# Reading a nanobody interface on a Vibrio HPt domain

The surface this nanobody covers is a helical face of an HPt domain-containing protein from Vibrio. Hydrophobic side chains lie beside a stretch rich in glycine and serine, with charged residues around them. All structures here are computer models, and the binding outcomes are predictions drawn from them, not measurements.

Target sequence: MDEFNLLQNDKIVSLSAQVGEEMMSALLDLFKQELQQYIGQVESIDINSQTREQIARTCHAIKGSAPSFGAILLTEKAAEMDGFYKQQRFSEFDQQCAGLLSILRRTVYKLEQLQQQLR

Starting nanobody: QVQLVESGGGLVRTGGSLRLSCAASGSEYGYYITKWYRQAPGLQREWIATILPRGLVKYASSVEGRFTGSRENEETVYLYLNNLEPEDTAVYYCEVFDLSTLQSYWGQGTQVTVSS

The predicted pose of the binder on its target:
Amino acid sequence: MDEFNLLQNDKIVSLSAQVGEEMMSALLDLFKQELQQYIGQVESIDINSQTREQIARTCHAIKGSAPSFGAILLTEKAAEMDGFYKQQRFSEFDQQCAGLLSILRRTVYKLEQLQQQLR
Amino acid sequence: QVQLVESGGGLVRTGGSLRLSCAASGSEYGYYITKWYRQAPGLQREWIATILPRGLVKYASSVEGRFTGSRENEETVYLYLNNLEPEDTAVYYCEVFDLSTLQSYWGQGTQVTVSS
Repeated sequence: MDEFNLLQNDKIVSLSAQVGEEMMSALLDLFKQELQQYIGQVESIDINSQTREQIARTCHAIKGSAPSFGAILLTEKAAEMDGFYKQQRFSEFDQQCAGLLSILRRTVYKLEQLQQQLR
Repeated sequence: QVQLVESGGGLVRTGGSLRLSCAASGSEYGYYITKWYRQAPGLQREWIATILPRGLVKYASSVEGRFTGSRENEETVYLYLNNLEPEDTAVYYCEVFDLSTLQSYWGQGTQVTVSS
């Protein structure tokens, strides 16, 4: 179930049918590049008040893009962390950062596999 | 429902410049593909540019190098029209495609008139 929710193929197929293969390829490249940037942001910093704000902005951005690609685990993790930040539950926020990083890395790997299948 | 406001058209002399804007609101998490089109009197609507989420832009060959698209934020995109010629006279339209709902929305258009 968790692997299914990492990147839902039927959502990708539906989007591809609507926008066409060339546009879909561009969107997948963009999404992967965004996630790679987020990985770099999360893995390279010590957690403090400024870096929490940066990670929270990243979670907000993920909530905007990830649902469109069927990245349900990533969407759920980002929404949970965004909620903790807004409620000032910083200990709980900090505890989720490793999980966010793990899901980001797994999602990028899944995207790379999907992109090879579509070639 | 997404609501669009197009603006920035007007009358300009040959060689002049204009900035068109397309502002979309009404979606909780605006994640859009925005496309610009134009339609001159008696002609078919012509695709000009596509602005992806986060600002990557693709152009039709007819305007590449003269027109520049950019994304200001999730809701607002611009189209800069440079080195305008009388042949660029048209009504310019934006189409916003909401990637989360798979629905398209169109503006009413903004007139661009380029005089000799």

Numbering is sequential along each chain, without an antibody scheme. Substitutions are always in the binder, mostly in its loops CDR1, CDR2 and CDR3. Each variant is built on and compared with the reference, the best design so far.

## 1. Positions 97 and 99

In CDR3, tyrosine goes in place of Phe97, which touches the target's Val19, and methionine in place of Leu99, which touches the target's Leu15 and Leu27. Predicted affinity rises sharply, and this variant becomes the reference.

The binder shifts, and Tyr97 hydrogen-bonds to the target's Ser68. Met99 keeps both leucine contacts, adds the target's Ser68 and Phe69, and bonds to Ser68 through its backbone. The binder's Lys35 also gains hydrogen bonds to the target's Gln18. The added hydroxyl and longer side chain probably seat the loop better, though their shares cannot be separated.

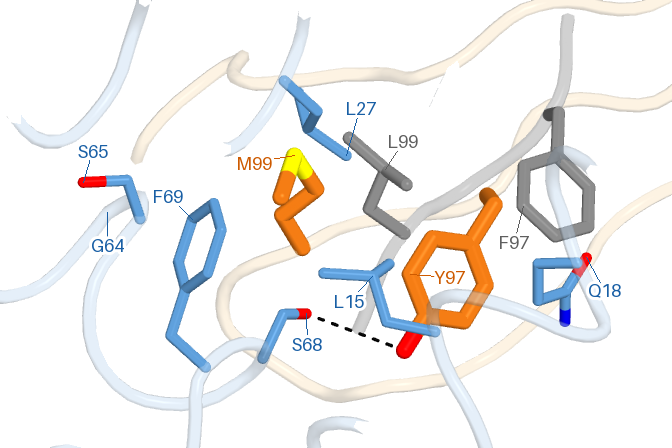
Tyr97 and Met99 near the target's Leu15, Gln18, Ser68 and Phe69, with old side chains gray, new ones orange and target residues blue. Dashes in these pictures mark polar contacts in a single prediction; some don't hold up in repeat predictions, and the text doesn't count them.

## 2. Positions 31 and 53

Histidine goes in place of Tyr31, which hydrogen-bonds to the target's Glu34 and rests on its Gly64 and Ser65. Lysine goes in place of Pro53, which grazes the target's Leu27. The prediction is a large loss, so the reference stays.

His31 reaches only the target's Gly64, Lys53 finds no lasting partner, and the binder's Arg54 loses its salt bridge. Histidine may be too short to span the gap that tyrosine does.

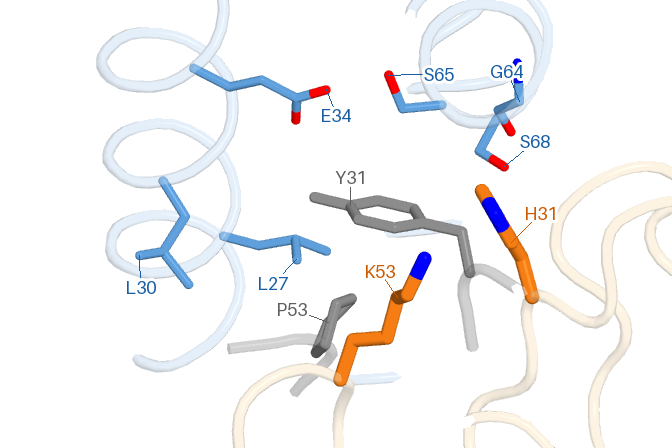
His31 and Lys53 near the target's Leu27, Glu34, Gly64 and Ser65.

## 3. Positions 31, 33, 54 and 99

This variant has asparagine in place of Tyr31, phenylalanine in place of Ile33, leucine in place of Arg54 and histidine in place of Met99. The old residues touch, among others, the target's Glu34, Val19, Leu30 and Leu15, respectively. According to the prediction, it binds far worse than the reference and is dropped.

No reliable binding arrangement emerges, so contacts cannot identify the cause.

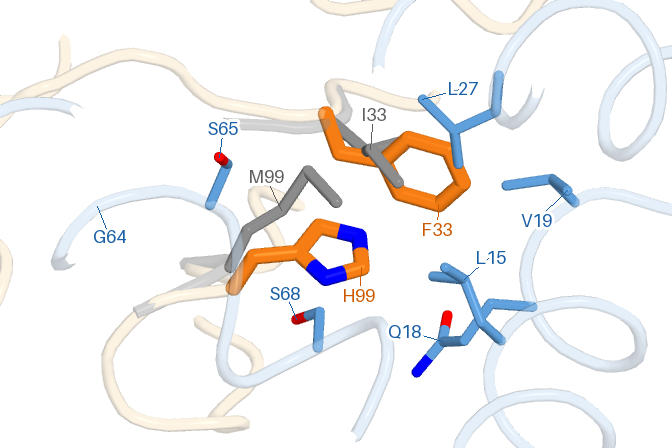
Phe33 and His99 laid onto the reference pose, near the target's Leu15, Val19 and Leu27.

## 4. Positions 58 and 99

Glutamine in place of Lys58 changes a residue that salt-bridges the target's Glu22. Threonine in place of Met99 changes one that touches the target's Leu15, Leu27, Ser68 and Phe69. Once both are introduced, the modelled interaction weakens, and neither is kept.

The binder shifts, and Gln58 only brushes the target's Met23. Thr99 retains the target's Leu15 and a hydrogen bond to Ser68 but misses Leu27 and Phe69. Lost charge pairing and reduced hydrophobic cover could both contribute.

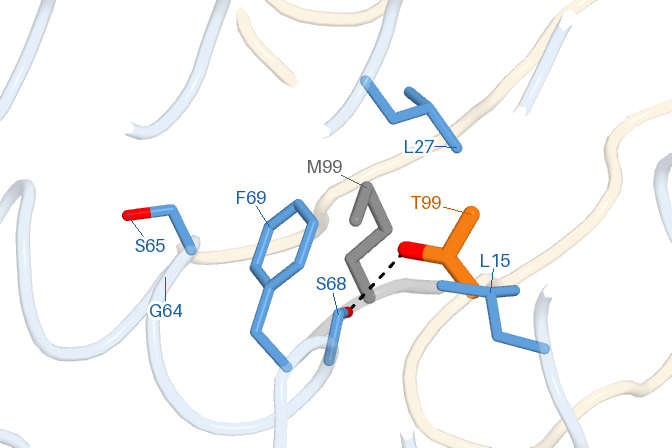
Thr99 near the target's Leu15, Leu27, Ser68 and Phe69.

## 5. Position 54

Consider asparagine in place of Arg54, a CDR2 residue that leans on the target's Leu30 and salt-bridges its Glu34. This is predicted to improve binding, and the variant becomes the reference.

Asn54 keeps the contact with the target's Leu30 and gives up the salt bridge, so contacts do not explain the gain. Perhaps the ion pair does not repay the cost of immobilizing and desolvating arginine.

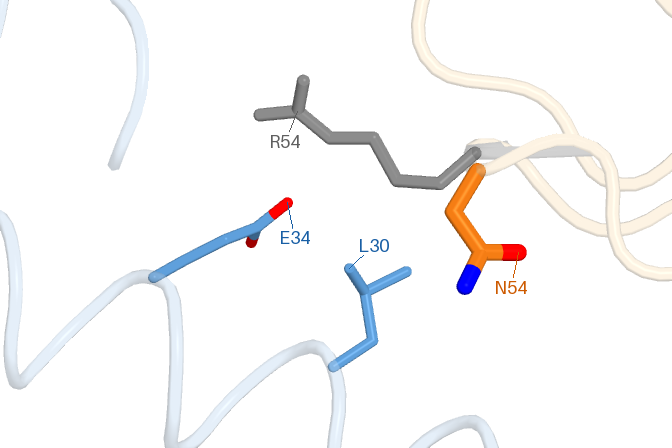
Asn54 near the target's Leu30 and Glu34.

## 6. Positions 30, 57, 99 and 102

Proline goes in place of Gly30, which has no lasting contact, and threonine in place of Val57, which grazes the target's Met23. Phenylalanine goes in place of Met99, beside the target's Leu15, Leu27 and Phe69, and isoleucine in place of Leu102, against its Lys11, Pro67 and Ser68. Predicted affinity goes up, and all four enter the reference.

Phe99 keeps methionine's contacts and adds the target's Ser65, while the binder's Tyr97 settles against the target's Leu15 and Ser68. The other substituted positions keep their contacts unchanged. A broad ring plausibly fills this site better, but proline could also help by stiffening CDR1.

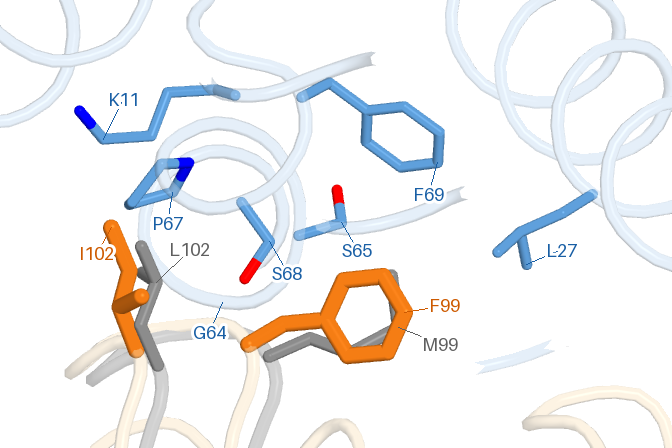
Phe99 and Ile102 near the target's Lys11, Ser65, Pro67, Ser68 and Phe69.

## 7. Positions 29 and 99

Valine goes in place of Tyr29, which lies against the target's His60 and hydrogen-bonds to its Lys63. Alanine goes in place of Phe99, which spans the target's Leu15, Leu27 and Phe69. The predicted result is a large loss, and the reference stands.

Val29 touches only the target's Gly64, and Ala99 only its Ser68. Removing both rings probably leaves too much surface uncovered.

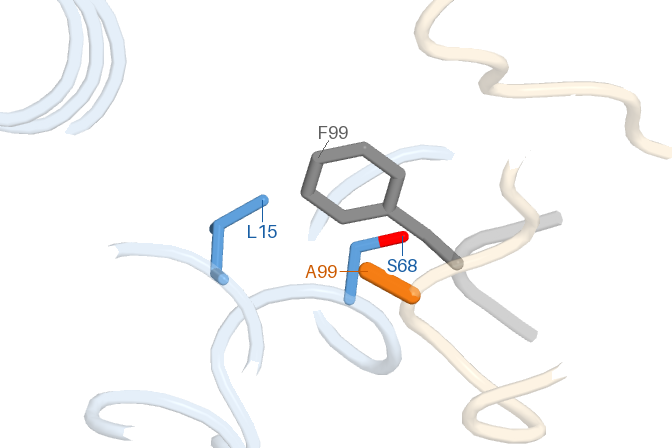
Ala99 near the target's Leu15 and Ser68, with the old binder laid onto the new pose.

## 8. Positions 28 and 31

Aspartate goes in place of both Glu28, which salt-bridges the target's Lys86, and Tyr31, which hydrogen-bonds to the target's Glu34. The model has this variant binding far worse than the reference, and it is set aside.

Asp28 only skims the target's His60. Asp31 loses the ring's contacts and brings negative charge close to the target's Glu34, where repulsion is likely.

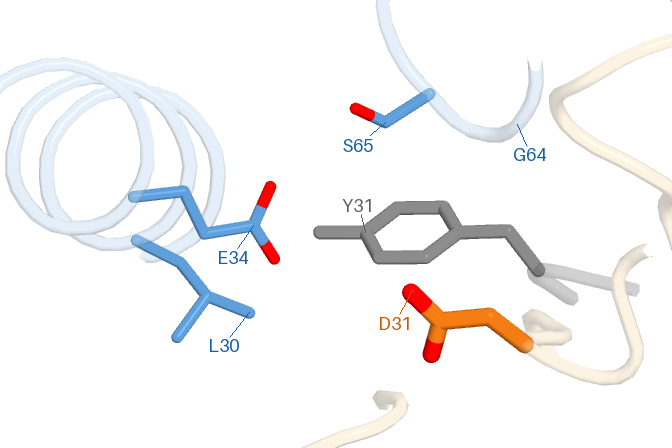
Asp31 near the target's Glu34, Gly64 and Ser65.

## 9. Position 28

Aspartate in place of Glu28 now comes alone, at the residue that bridges to the target's Lys86 and bonds through its backbone to the target's His60. With it, the modelled interaction stays about the same, and the reference keeps glutamate.

The backbone bond survives and the salt bridge disappears, suggesting that the bridge contributes little. This also points to Asp31 as the main problem in variant 8.

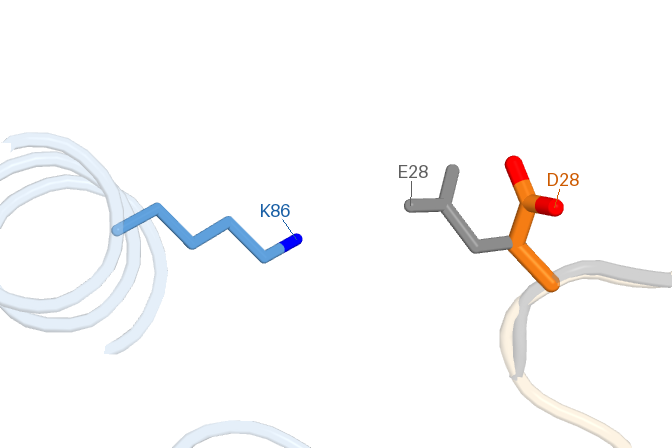
Asp28 near the target's Lys86.

## 10. Positions 29, 31, 58 and 99

Consider aspartate in place of Tyr29, arginine in place of Tyr31, phenylalanine in place of Lys58 and leucine in place of Phe99. The old residues engage the target's Lys63, Glu34, Glu22 and Phe69, respectively, among others. The combination is expected to worsen binding greatly and is not kept.

Asp29 hydrogen-bonds to the target's His60, Arg31 salt-bridges its Glu34, and Phe58 trades a salt bridge for contact with its Ala26. Leu99, however, holds only the target's Ser68. The new contacts apparently cannot offset the lost aromatic packing.

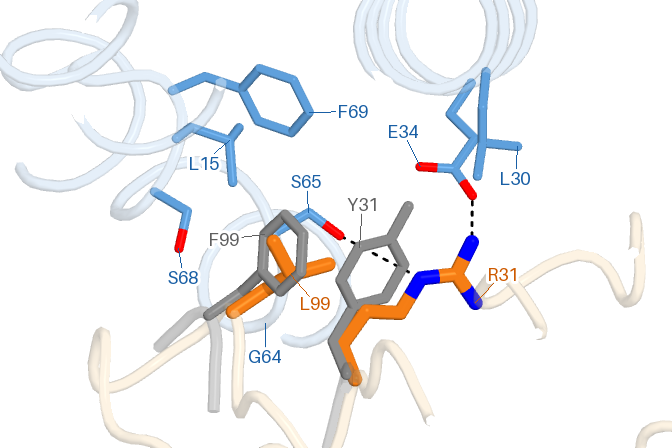
Arg31 and Leu99 near the target's Leu15, Glu34, Ser68 and Phe69.

## 11. Positions 33 and 99

Histidine goes in place of Ile33, which touches the target's Val19, and isoleucine in place of Phe99, which covers its Leu15, Leu27 and Phe69. Predicted affinity falls sharply, leaving the reference unchanged.

The complex cannot be modelled with confidence. A polar ring beside valine and a smaller residue at 99 are both plausible causes, but neither is established.

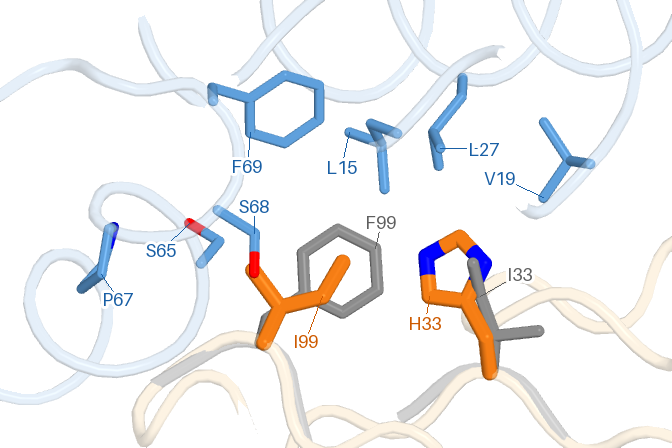
His33 and Ile99 laid onto the reference pose, near the target's Leu15, Val19 and Phe69.

## 12. Positions 31, 97, 99 and 102

Arginine goes in place of Tyr31, a partner of the target's Glu34. Phenylalanine goes in place of Tyr97, leucine in place of Phe99 and leucine in place of Ile102, all of which touch the target's Ser68. The prediction is a large loss, and the variant is dropped.

Arg31 again pairs with the target's Glu34. Phe97 has no hydroxyl to offer the target's Ser68, which is all that Leu99 and Leu102 still touch. CDR3 seems to lose much of its grip.

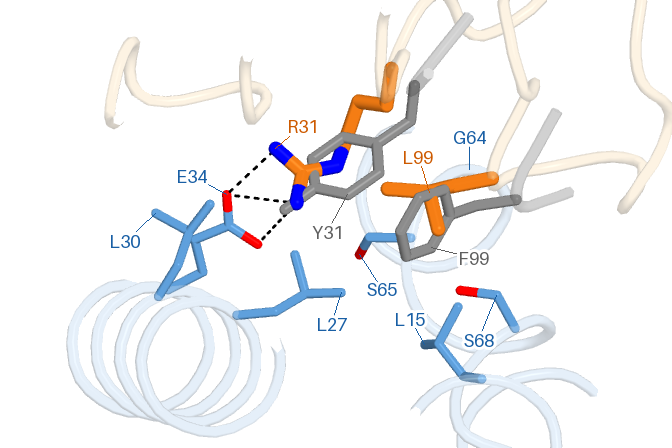
Arg31 and Leu99 near the target's Leu15, Leu27, Glu34 and Ser68.

## 13. Positions 29, 52, 56 and 100

Serine goes in place of Tyr29, next to the target's Lys63, and aspartate in place of Ser100, which shares a backbone hydrogen bond with the target's Gly64. Tyrosine in place of Leu52 and methionine in place of Leu56 change residues touching the target's Met23. According to the prediction, binding is far worse, and the reference stays.

The binder's placement is too uncertain to assign blame among changes spread across all three loops.

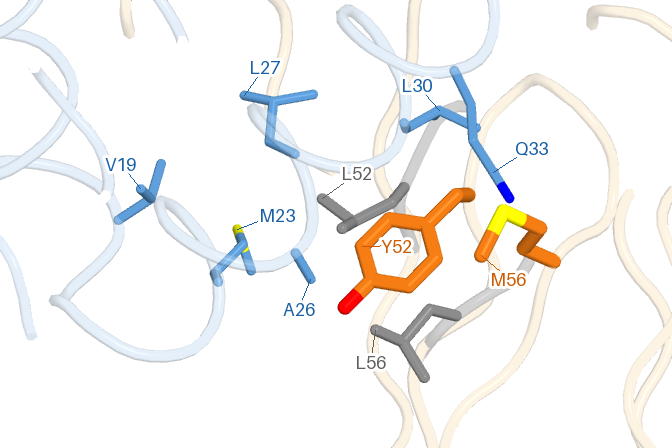
Tyr52 and Met56 near the target's Met23, Ala26, Leu27 and Leu30.

## 14. Positions 56, 57, 99 and 100

Phenylalanine in place of Leu56 and arginine in place of Thr57 change residues beside the target's Met23. Isoleucine goes in place of Phe99, beside the target's Phe69, and tyrosine in place of Ser100, against its Gly64. With these introduced, the modelled interaction weakens greatly, and none is kept.

The binder shifts. Phe56 and Arg57 touch little, Ile99 loses the backbone bonds to the target's Ser68, and Tyr100 moves to the target's Lys11 and Pro67. The binder's Tyr29 leaves the target's His60 and Lys63. Tyrosine may be too bulky for serine's close approach.

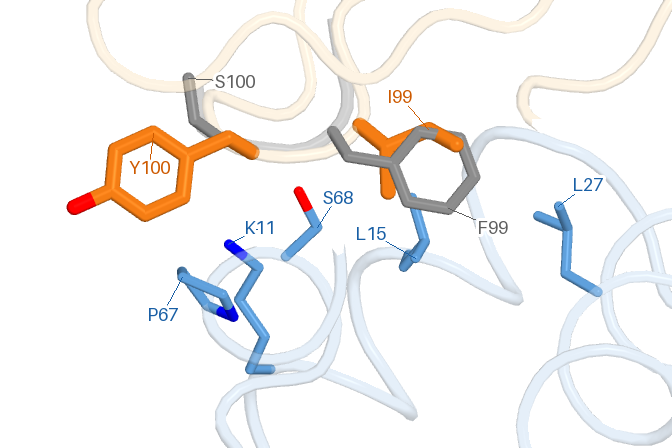
Ile99 and Tyr100 near the target's Lys11, Leu15, Pro67 and Ser68, with the old binder laid onto the new pose.

## 15. Position 104

Consider glutamate in place of Ser104, which only brushes the target's Gln18. This is predicted to leave binding essentially unchanged, so the reference keeps serine.

Glu104 hydrogen-bonds to the target's Gln18, but such a peripheral bond may merely replace one with water.

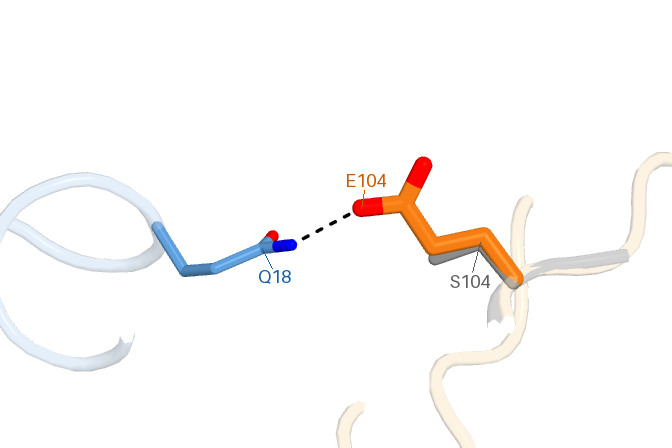
Glu104 near the target's Gln18.

## 16. Positions 33 and 58

Tryptophan goes in place of Ile33, which touches the target's Val19, and serine in place of Lys58, which salt-bridges its Glu22. Predicted affinity goes down, and the reference holds.

Trp33 spreads over the target's Leu15, Gln18, Val19 and Leu27, yet the binder's Phe99 loses Leu15 and its Lys35 loses a bond to Gln18. The indole may crowd its neighbours, although Ser58 also forfeits the salt bridge.

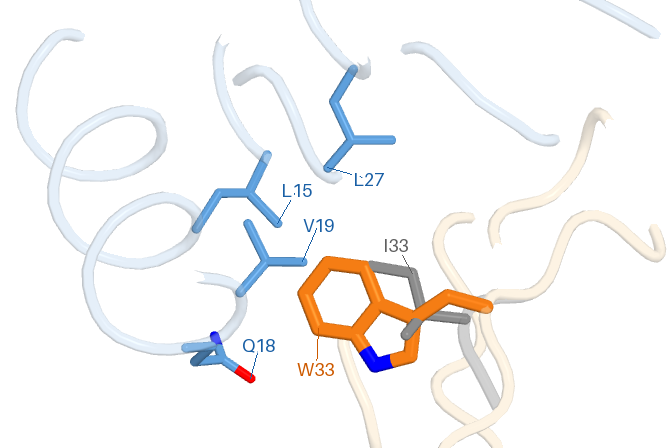
Trp33 near the target's Leu15, Gln18, Val19 and Leu27.

## 17. Positions 28, 29, 53 and 100

This variant has threonine in place of Glu28, glycine in place of Tyr29, tryptophan in place of Pro53 and histidine in place of Ser100. The old residues meet the target's Lys86, Lys63, Leu27 and Gly64, respectively. The predicted outcome is a large loss, and it is discarded.

No dependable complex emerges to explain why. As in variant 13, Tyr29 and Ser100 change together.

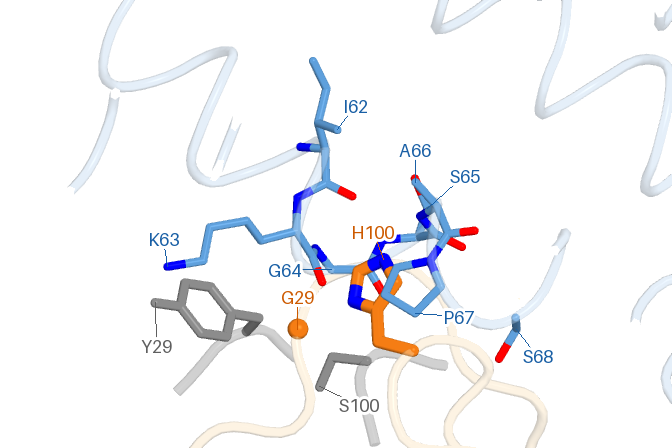
Gly29 and His100 laid onto the reference pose, near the target's Lys63, Gly64 and Pro67.

## 18. Positions 99 and 102

Leucine goes in place of both Phe99, which covers the target's Leu15, Leu27 and Phe69, and Ile102, which touches its Lys11, Pro67 and Ser68. The variant is predicted to bind far worse than the reference and is not kept.

Leu99 reaches only the target's Leu15 and Ser68, Leu102 just grazes its Lys11, and the binder's Tyr97 loses its hydrogen bond. Both substitutions preserve hydrophobicity, so shape probably matters here.

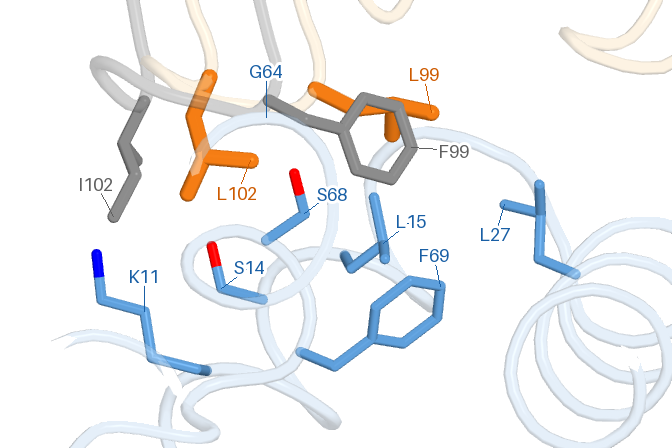
Leu99 and Leu102 near the target's Lys11, Leu15, Ser68 and Phe69.

## What this target wants

The best design is variant 6, predicted to bind far better than the start, with a confidently modelled interface. It carries Pro30, Asn54, Thr57, Tyr97, Phe99 and Ile102.

Final nanobody: QVQLVESGGGLVRTGGSLRLSCAASGSEYPYYITKWYRQAPGLQREWIATILPNGLTKYASSVEGRFTGSRENEETVYLYLNNLEPEDTAVYYCEVYDFSTIQSYWGQGTQVTVSS

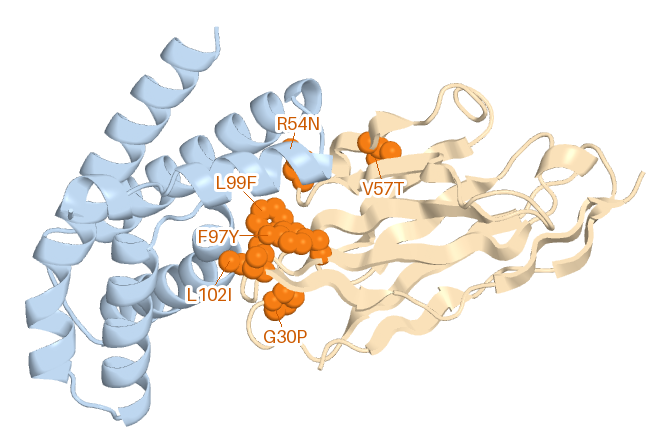
The final complex, with the target pale blue, the binder pale orange and side chains that differ from the start as orange spheres.

The predictions favor a CDR3 fitted closely around the target's Ser68. That means a large hydrophobic residue at binder position 99, preferably phenylalanine, reaching the target's Leu15, Leu27 and Phe69. Beside it they favor tyrosine's hydroxyl at 97, a small serine at 100 and isoleucine at 102.

In CDR1 they favor Tyr29 against the target's His60 and Lys63, Tyr31 reaching its Glu34, and a compact Ile33 on its Val19. In CDR2, the favored design has leucines over the target's Met23, neutral Asn54 by its Leu30, and Lys58 paired with its Glu22. Most of these preferences come from combined substitutions and remain inferences.

The predictions argue against shrinking the aromatic residues, crowding positions 33 and 100, or placing negative charge beside the target's Glu34. They give little reward for salt bridges at binder positions 28 and 54 or an extra hydrogen bond at 104.